The target is an ABM domain-containing protein from Vibrio nereis, shown here as a sequence that may be one domain of it. Its site spans helices, strands and adjoining loops, and the binder is a 120-residue nanobody. Every structure is a model, and computation alone decides whether a substitution strengthens, weakens or maintains binding.

Target sequence: MVEMSSGLIKLKKGSEQAVANWKEVMSSRSDEVHDSMCAEEVHIESWFEIEVNGDTYLQWYMSADSIDKAVEIFHQSTKPIDKFHLEFLNEVAEEGVIVAKPIMNFIQ

Starting nanobody: QVQLQESGGGLVQAGGSLRLSCAASGSSEVPDLMGWYRQAPGKQRELLASITKGGITYYADSVKDRFTISRDNAKNTVYLQINSLKPEDTAVYYCNSIDYVDWVITDDYWGQGTQVTVSS

Predicted complex (target, then binder):
């Protein structure tokens, strides 16, 4: 059974350069991103930027065999790309996260 | 507010063993990830081992045959068994605990460290 997760990370004001750098690094090192997803048993990892009432958020969507396990593996990872990703998120997150409640999941 | 208290360090002869303990207090829940690091004088702090709330362990290649991490969630304590000690293992050993919500760290705490000295 495949699980899903989505949520919002509010960005600190002035994070535009950090976000641009993160997009460049993740795209240029996509083989490492895929290796990380394999270790986490994550099948889909999508990131969105959304503006709500003048504030900017990063939104994630993840599809994995187990979201809880994927999160554990990510935080325990010593892979350079995962350390970079974690450091980026902690740098730009203004407050905690807003986690969506999963409701329905249709997979072909 | 989590507080970490390390214990179990000391002076030991090469080839000996020590068991380090790290008790976490100040929270009703166990930390999501706990780890052991060490730092020798003039060196950078290095990760040795970590263990998740679910019991998944990691070991650095340099120590994986000699060190064992474990945790007792009922006591909110993590242990590091360090065997076959060598003079190069001499360092201050630190406990770390991390809590997170999904992809973002919310709390990152360090203990005061415990000295391990290995004599030849």
């Amino acid at each position: 059974m495949v699980e899903m997760s989505s949520g919002l990370i509010k960005l600190k004001k002035g994070s535009e350069q950090a976000v641009a750098n993160w997009k460049e690094v993740m795209s240029s090192r996509s083989d490492e991103v895929h290796d990380s997803m394999c270790a986490e048993e994550v099948h889909i990892e999508s990131w969105f930027e959304i503006e709500v009432n003048g504030d900017t958020y990063l939104q994630w969507y993840m599809s994995a065999d187990s979201i809880d396990k994927a999160v554990e593996i990510f935080h325990q990872s010593t892979k350079p790309i995962d350390k970079f990703h974690l450091e980026f998120l902690n740098e730009v997150a203004e407050e905690g996260v807003i986690v969506a409640k999963p409701i329905m999941n249709f997979i072909q | 507010q989590v507080q970490l208290q390390e214990s179990g360090g000391g002076l030991v002869q090469a080839g000996g063993s020590l068991r380090l303990s790290c008790a976490a207090s100040g929270s009703s829940e166990v930390p999501d990830l706990m780890g052991w690091y060490r730092q020798a004088p003039g060196k950078q702090r290095e990760l040795l081992a970590s263990i998740t709330k679910g019991g998944i362990t990691y070991y650095a290649d340099s120590v994986k045959d000699r060190f064992t991490i474990s945790r007792d969630n009922a006591k909110n304590t993590v242990y590091l068994q360090i065997n076959s000690l060598k003079p190069e293992d001499t360092a201050v050993y630190y406990c770390n605990s991390i809590d997170y919500v999904d992809w973002v760290i919310t709390d990152d705490y360090w203990g005061q460290g415990t000295q391990v000295t290995v004599s030849s």

Numbering is sequential along each chain and follows no antibody scheme. Initially, the binder's CDR1 (L33) and CDR2 (S50, T52, I56, Y58) meet target E72, H75, Q76 and T78. CDR3 residues 100–105 cover a largely hydrophobic surface that includes target W60, M62, F74, L86 and V97. Each round modifies the incumbent, the best design so far, and substitutions always refer to the binder.

In round 1, predicted affinity following Y100→N/V104→A turns out far lower. In the incumbent, Y100 rests on target V71 and H75, and V104 on target I9 and V97. The variant cannot be placed with confidence, so its contacts are unknown. Both substitutions remove nonpolar surface from CDR3, a plausible cause, and the starting design stays.

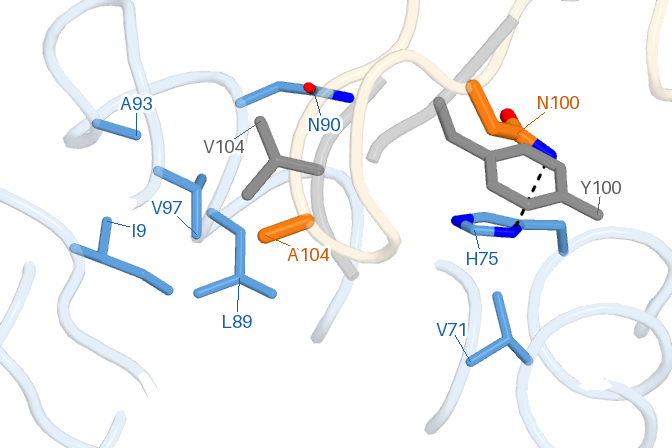
Y100→N/V104→A near target I9, V71, H75 and V97, with old side chains gray, new ones orange and target residues blue. The close-ups each come from a single predicted structure, whose polar contacts are dashed; only those that persist from model to model count as bonds in the text.

With I56→L/Y100→F/V101→E in place in round 2, the binder is predicted to outbind the incumbent, and all three substitutions carry forward. L56 keeps the backbone hydrogen bond to target Q76 and adds packing on target K69. F100, an aromatic ring without the hydroxyl, touches target E72 as well as V71 and H75, while E101 retains the contact with target V97. Binder S50 also gains a backbone bond to Q76, and V104 reaches target A93. The gain may reflect closer overall packing, but no single substitution can be credited.

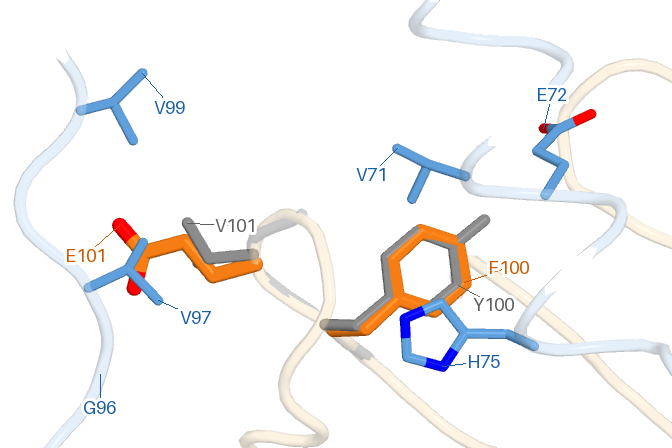
Y100→F/V101→E with target V71, E72, H75 and V97.

Modelled binding by the round 3 variant, S50→K/V104→A, trails that of the incumbent by a wide margin. S50 had hydrogen-bonded to target Q76 through both side chain and backbone, and V104 had touched target I9, A93 and V97. No reliable pose emerges. A long, charged lysine may not fit the serine's place, and alanine again shortens a hydrophobic contact.

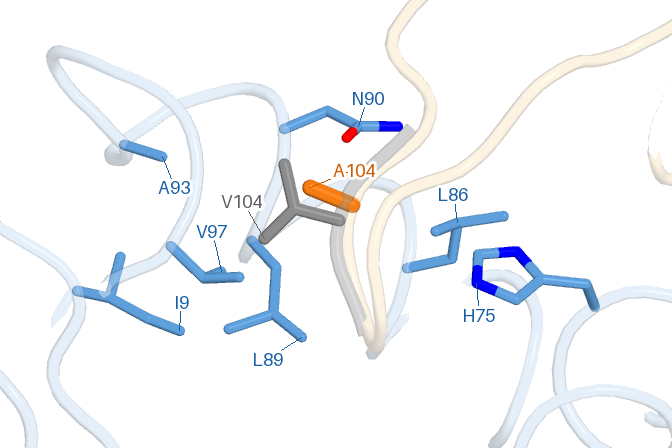
V104→A with target I9, A93 and V97.

In round 4, the computed affinity of the L56→S/W103→L variant comes out behind the incumbent's. S56 holds the backbone bond to target Q76 but gives up K69. In CDR3, L103 retains target W60, M62 and F74, trading A70 and V71 for W47 and L89. Binder G54 loses its backbone bond to target E72. Leucine thus occupies the same hydrophobic pocket, though it may fill it less well than the broad indole of tryptophan.

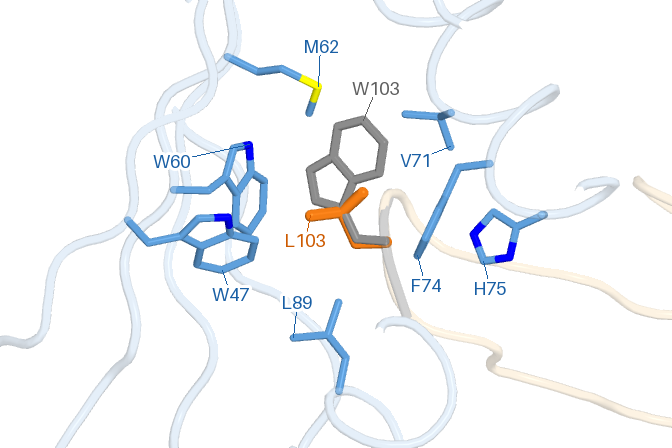
W103→L among target W47, W60, M62, F74 and L89.

Expected affinity following S50→F/I105→F, in round 5, is much lower. The incumbent's S50 bonds to target Q76, and its I105 lies against target L86 and N90, with a backbone bond to the latter. The variant's position on the target is uncertain. Phenylalanine cannot supply the serine's hydroxyl, and either ring could crowd its surroundings.

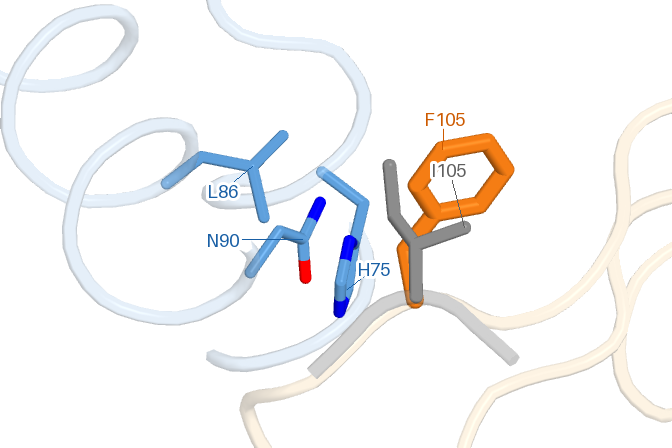
I105→F beside target H75, L86 and N90.

With W103→H/I105→V in round 6, the binder is predicted to fall well short of the incumbent. No dependable model of the complex results. Histidine is smaller and more polar than the tryptophan lodged among target W60, M62 and F74, and valine offers target L86 less surface than isoleucine. Either change could loosen the hold of CDR3.

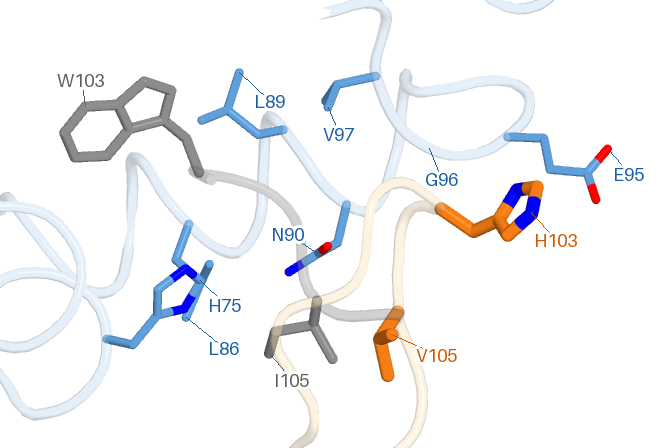
W103→H/I105→V laid onto the earlier design's pose, near target H75, L86, L89 and N90.

In round 7, predicted binding by D102→N/V104→T/I105→Q trails that of the incumbent. N102 reproduces the aspartate's packing on target W60 and backbone bond to H75. T104 only grazes its neighbours, including target I9, A93 and V97, on which valine had packed. Q105 keeps target L86 and the backbone bond to N90 but loses packing on N90. Binder E101 newly touches target G96, yet polar groups at 104 and 105 seem poorly suited to this mostly nonpolar patch.

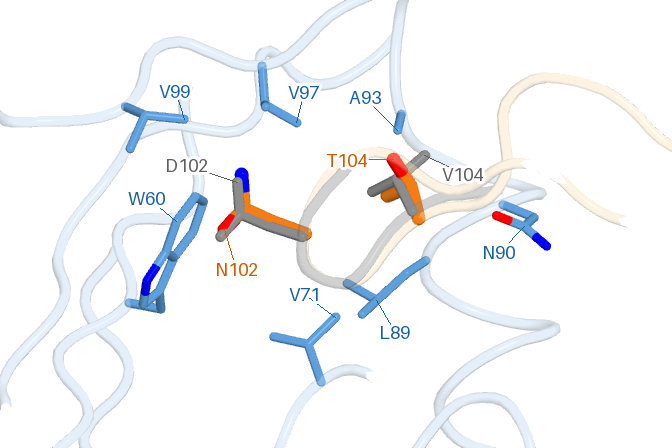
D102→N/V104→T with target W60, N90, A93 and V97.

The modelled affinity of round 8's Y58→I/F100→E/D102→E variant comes out far behind. I58 keeps target Q76 but loses T78, and E100 retains only H75 of the phenylalanine's partners. E102 adds target V99 to the aspartate's contacts. In CDR2, G54 loses its bond to target E72, and L56 shifts from target K69 to Q76. Removing both rings probably costs packing, and the new carboxylate at 100 may be repelled by target E72.

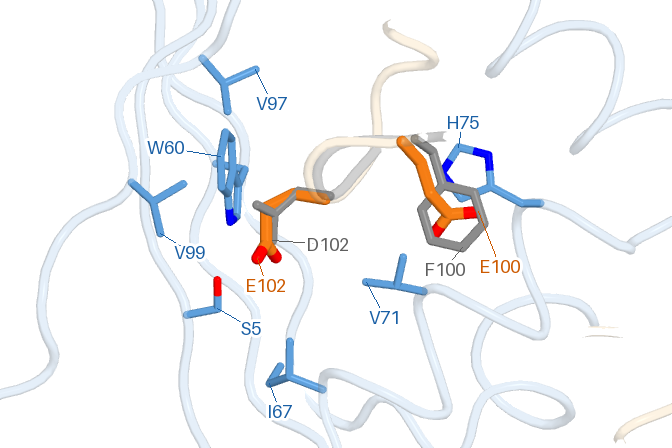
F100→E/D102→E with target W60, V71, H75 and V99.

Predicted affinity following G54→S/D102→M turns out higher in round 9, and this variant becomes the incumbent. S54 preserves the glycine's backbone bond to target E72 and adds one from its hydroxyl. M102 keeps target W60 and the backbone bond to H75 while extending to V71 and V97, although binder W103 loses target A70. A flexible, nonpolar side chain plausibly suits these surroundings better than a charged one, but the contributions of the two substitutions are not separated.

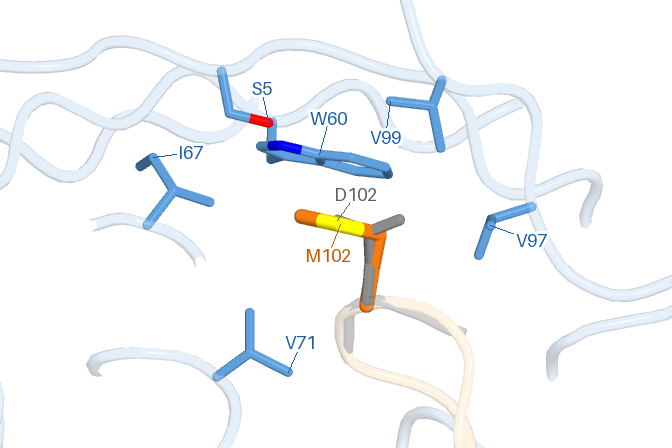
D102→M among target W60, I67, V71 and V97.

In round 10, with L33→S/S54→M/Y58→F in place, the binder appears in the model to underperform the incumbent. L33 had packed on target H75 and Q76, whereas S33 makes no lasting contact. M54 spreads over target D68, K69 and E72, keeping the backbone bond to E72 but forfeiting the side-chain one. F58 touches target Q76 and T78 as tyrosine did, and binder S50 loses its backbone bond to Q76. The added packing apparently fails to offset these losses.

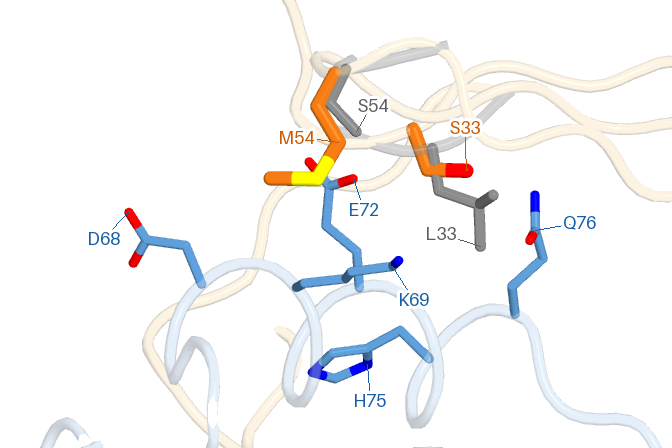
L33→S/S54→M with target D68, K69, E72, H75 and Q76.

Computed binding by S54→R/F100→A/M102→Q, in round 11, is weaker than the incumbent's. R54 forms a salt bridge with target D68 but lacks the serine's side-chain bond to E72. A100 keeps only target H75, and Q102 exchanges target V71 for V99. Binder E101 gains a bond to the backbone of target V97, and W103 and V104 add packing, while L33 leaves target H75. Neither 100 nor 102 now covers target V71, which may outweigh the new polar contacts.

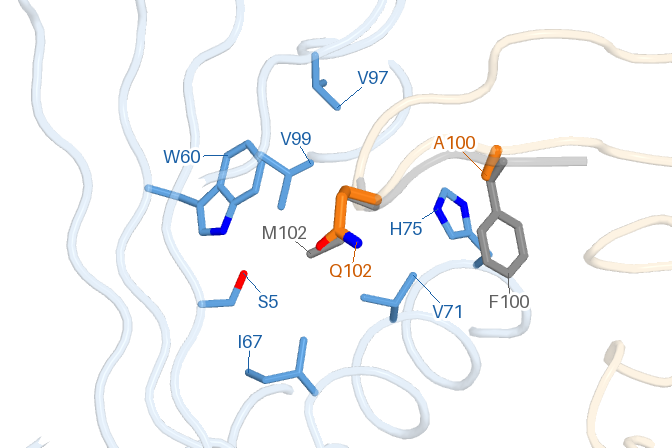
F100→A/M102→Q with target W60, V71, H75, V97 and V99.

In round 12, the expected affinity of the T52→R/I105→V variant comes out well behind the incumbent's. T52 had packed on target E72 and Q76 and hydrogen-bonded to E72. R52 retains that packing, forms a salt bridge with E72 and bonds to Q76, while V105 preserves the isoleucine's contacts. Binder W103 regains target A70, and S54 loses its backbone bond to E72. Arginine may displace CDR2, but the contacts do not explain so large a drop.

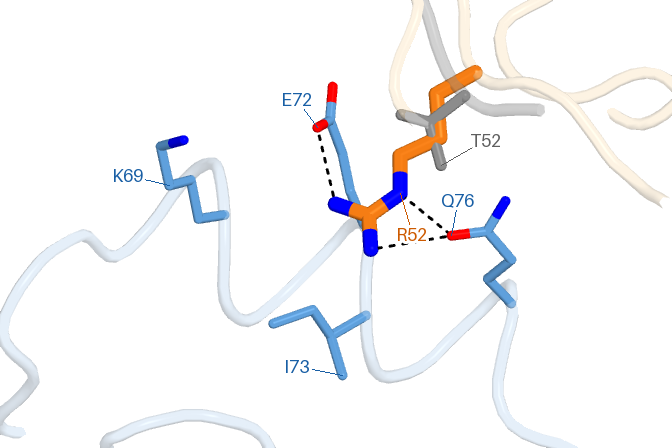
T52→R with target K69, E72, I73 and Q76.

Modelled affinity following T52→Y/I105→L is far lower in round 13. Y52 bonds to the backbone of target Q76 instead of to E72. L105 keeps its backbone bond to target N90 but packs on H75 in place of L86 and N90. Other CDR3 residues pick up contacts, yet binder L33 leaves target H75, and S50 and S54 lose their backbone bonds to target Q76 and E72. As with arginine, bulk at 52 may disturb the neighbouring hydrogen bonds.

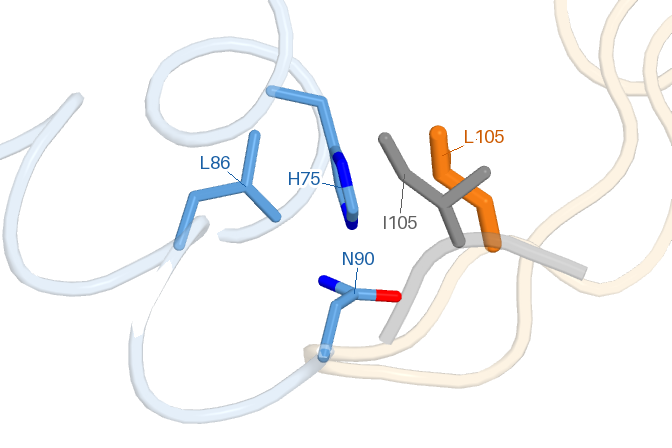
I105→L beside target H75, L86 and N90.

With L56→I/M102→G in round 14, the binder is predicted to underperform the incumbent. I56 maintains the backbone bond to target Q76 and adds packing on I73, and binder W103 regains target A70. G102 still bonds to target H75 through its backbone but has no side chain to cover W60, V71 and V97. That vacancy, perhaps with greater loop flexibility, is the likelier cause.

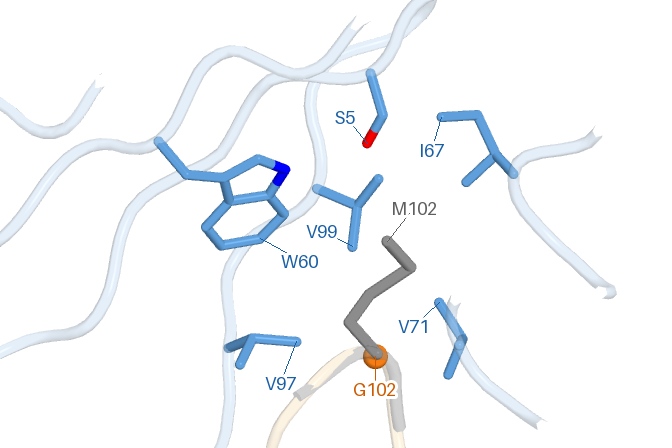
M102→G with target W60, I67, V71 and V97.

In round 15, predicted binding by L33→Y/L56→N/Y58→F trails that of the incumbent. Y33 touches target Q76 but loses H75. N56 adds a side-chain hydrogen bond to Q76 alongside the backbone one, F58 again keeps the tyrosine's contacts, and binder W103 gains target W47. Losing H75 may matter, and an exposed hydrogen bond may earn little against competing water, but the contacts leave the cause open.

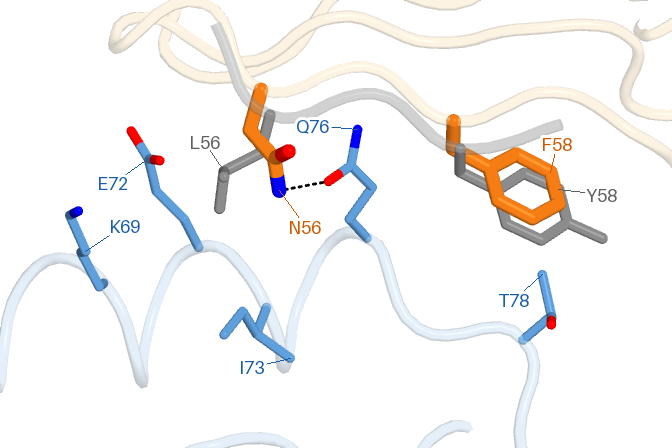
L56→N/Y58→F with target K69, I73, Q76 and T78.

The computed affinity of round 16's L56→I/V104→I variant comes out ahead, making it the incumbent. I56, a return to the starting residue, again packs on target I73. I104 keeps target V97 and exchanges A93 for L89, N90 and G96. Binder M102 reaches target I67, while W103 trades target V71 for W47 and gains a backbone bond to N90. Since L56→I also appears in the weaker round 14 variant, the larger side chain at 104 is an attractive explanation, though it is never tested alone.

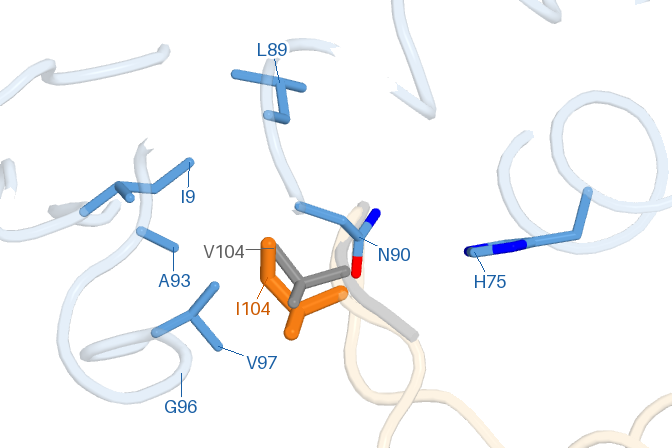
V104→I among target L89, N90, G96 and V97.

The round 16 design is the best overall, with a confidently modelled interface and predicted binding far stronger than at the start. Its net substitutions are G54→S/Y100→F/V101→E/D102→M/V104→I.

Final nanobody: QVQLQESGGGLVQAGGSLRLSCAASGSSEVPDLMGWYRQAPGKQRELLASITKSGITYYADSVKDRFTISRDNAKNTVYLQINSLKPEDTAVYYCNSIDFEMWIITDDYWGQGTQVTVSS

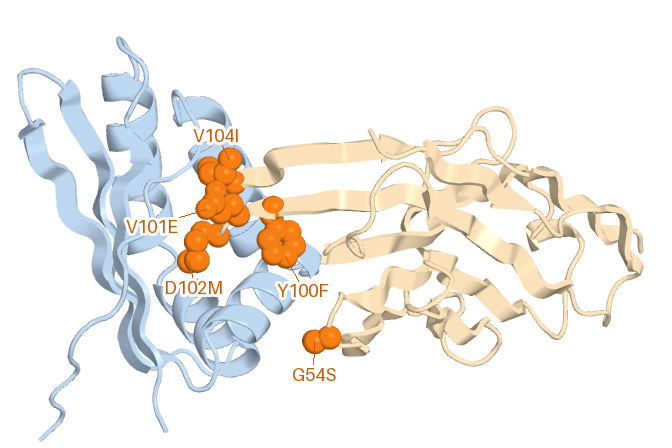
The final complex, with the target pale blue, the binder pale orange and side chains that differ from the start as orange spheres.

For this target, the predictions favor a hydrophobic CDR3 paired with a compact, hydrogen-bonding CDR2, although every comparison involves several substitutions at once. In CDR3, they favor an aromatic ring at 100 against target V71 and H75, methionine at 102 over target W60 and V97, and tryptophan at 103 among target W47, W60, M62 and F74. Isoleucine suits both 104, near target L89 and V97, and 105, on target L86. Position 101 accommodates glutamate.

In CDR2, the favored designs have small hydroxyl side chains at 50, 52 and 54, bonding to target Q76 and E72. They also have leucine or isoleucine at 56, tyrosine at 58 on target Q76 and T78, and CDR1's L33 against target H75 and Q76. The predictions argue against bulky residues at 50, 52 and 54, and against small or polar replacements for the hydrophobic side chains at 100 and 102–105. A new salt bridge or hydrogen bond is not by itself a sign of stronger predicted binding, particularly when existing packing or backbone bonds are lost.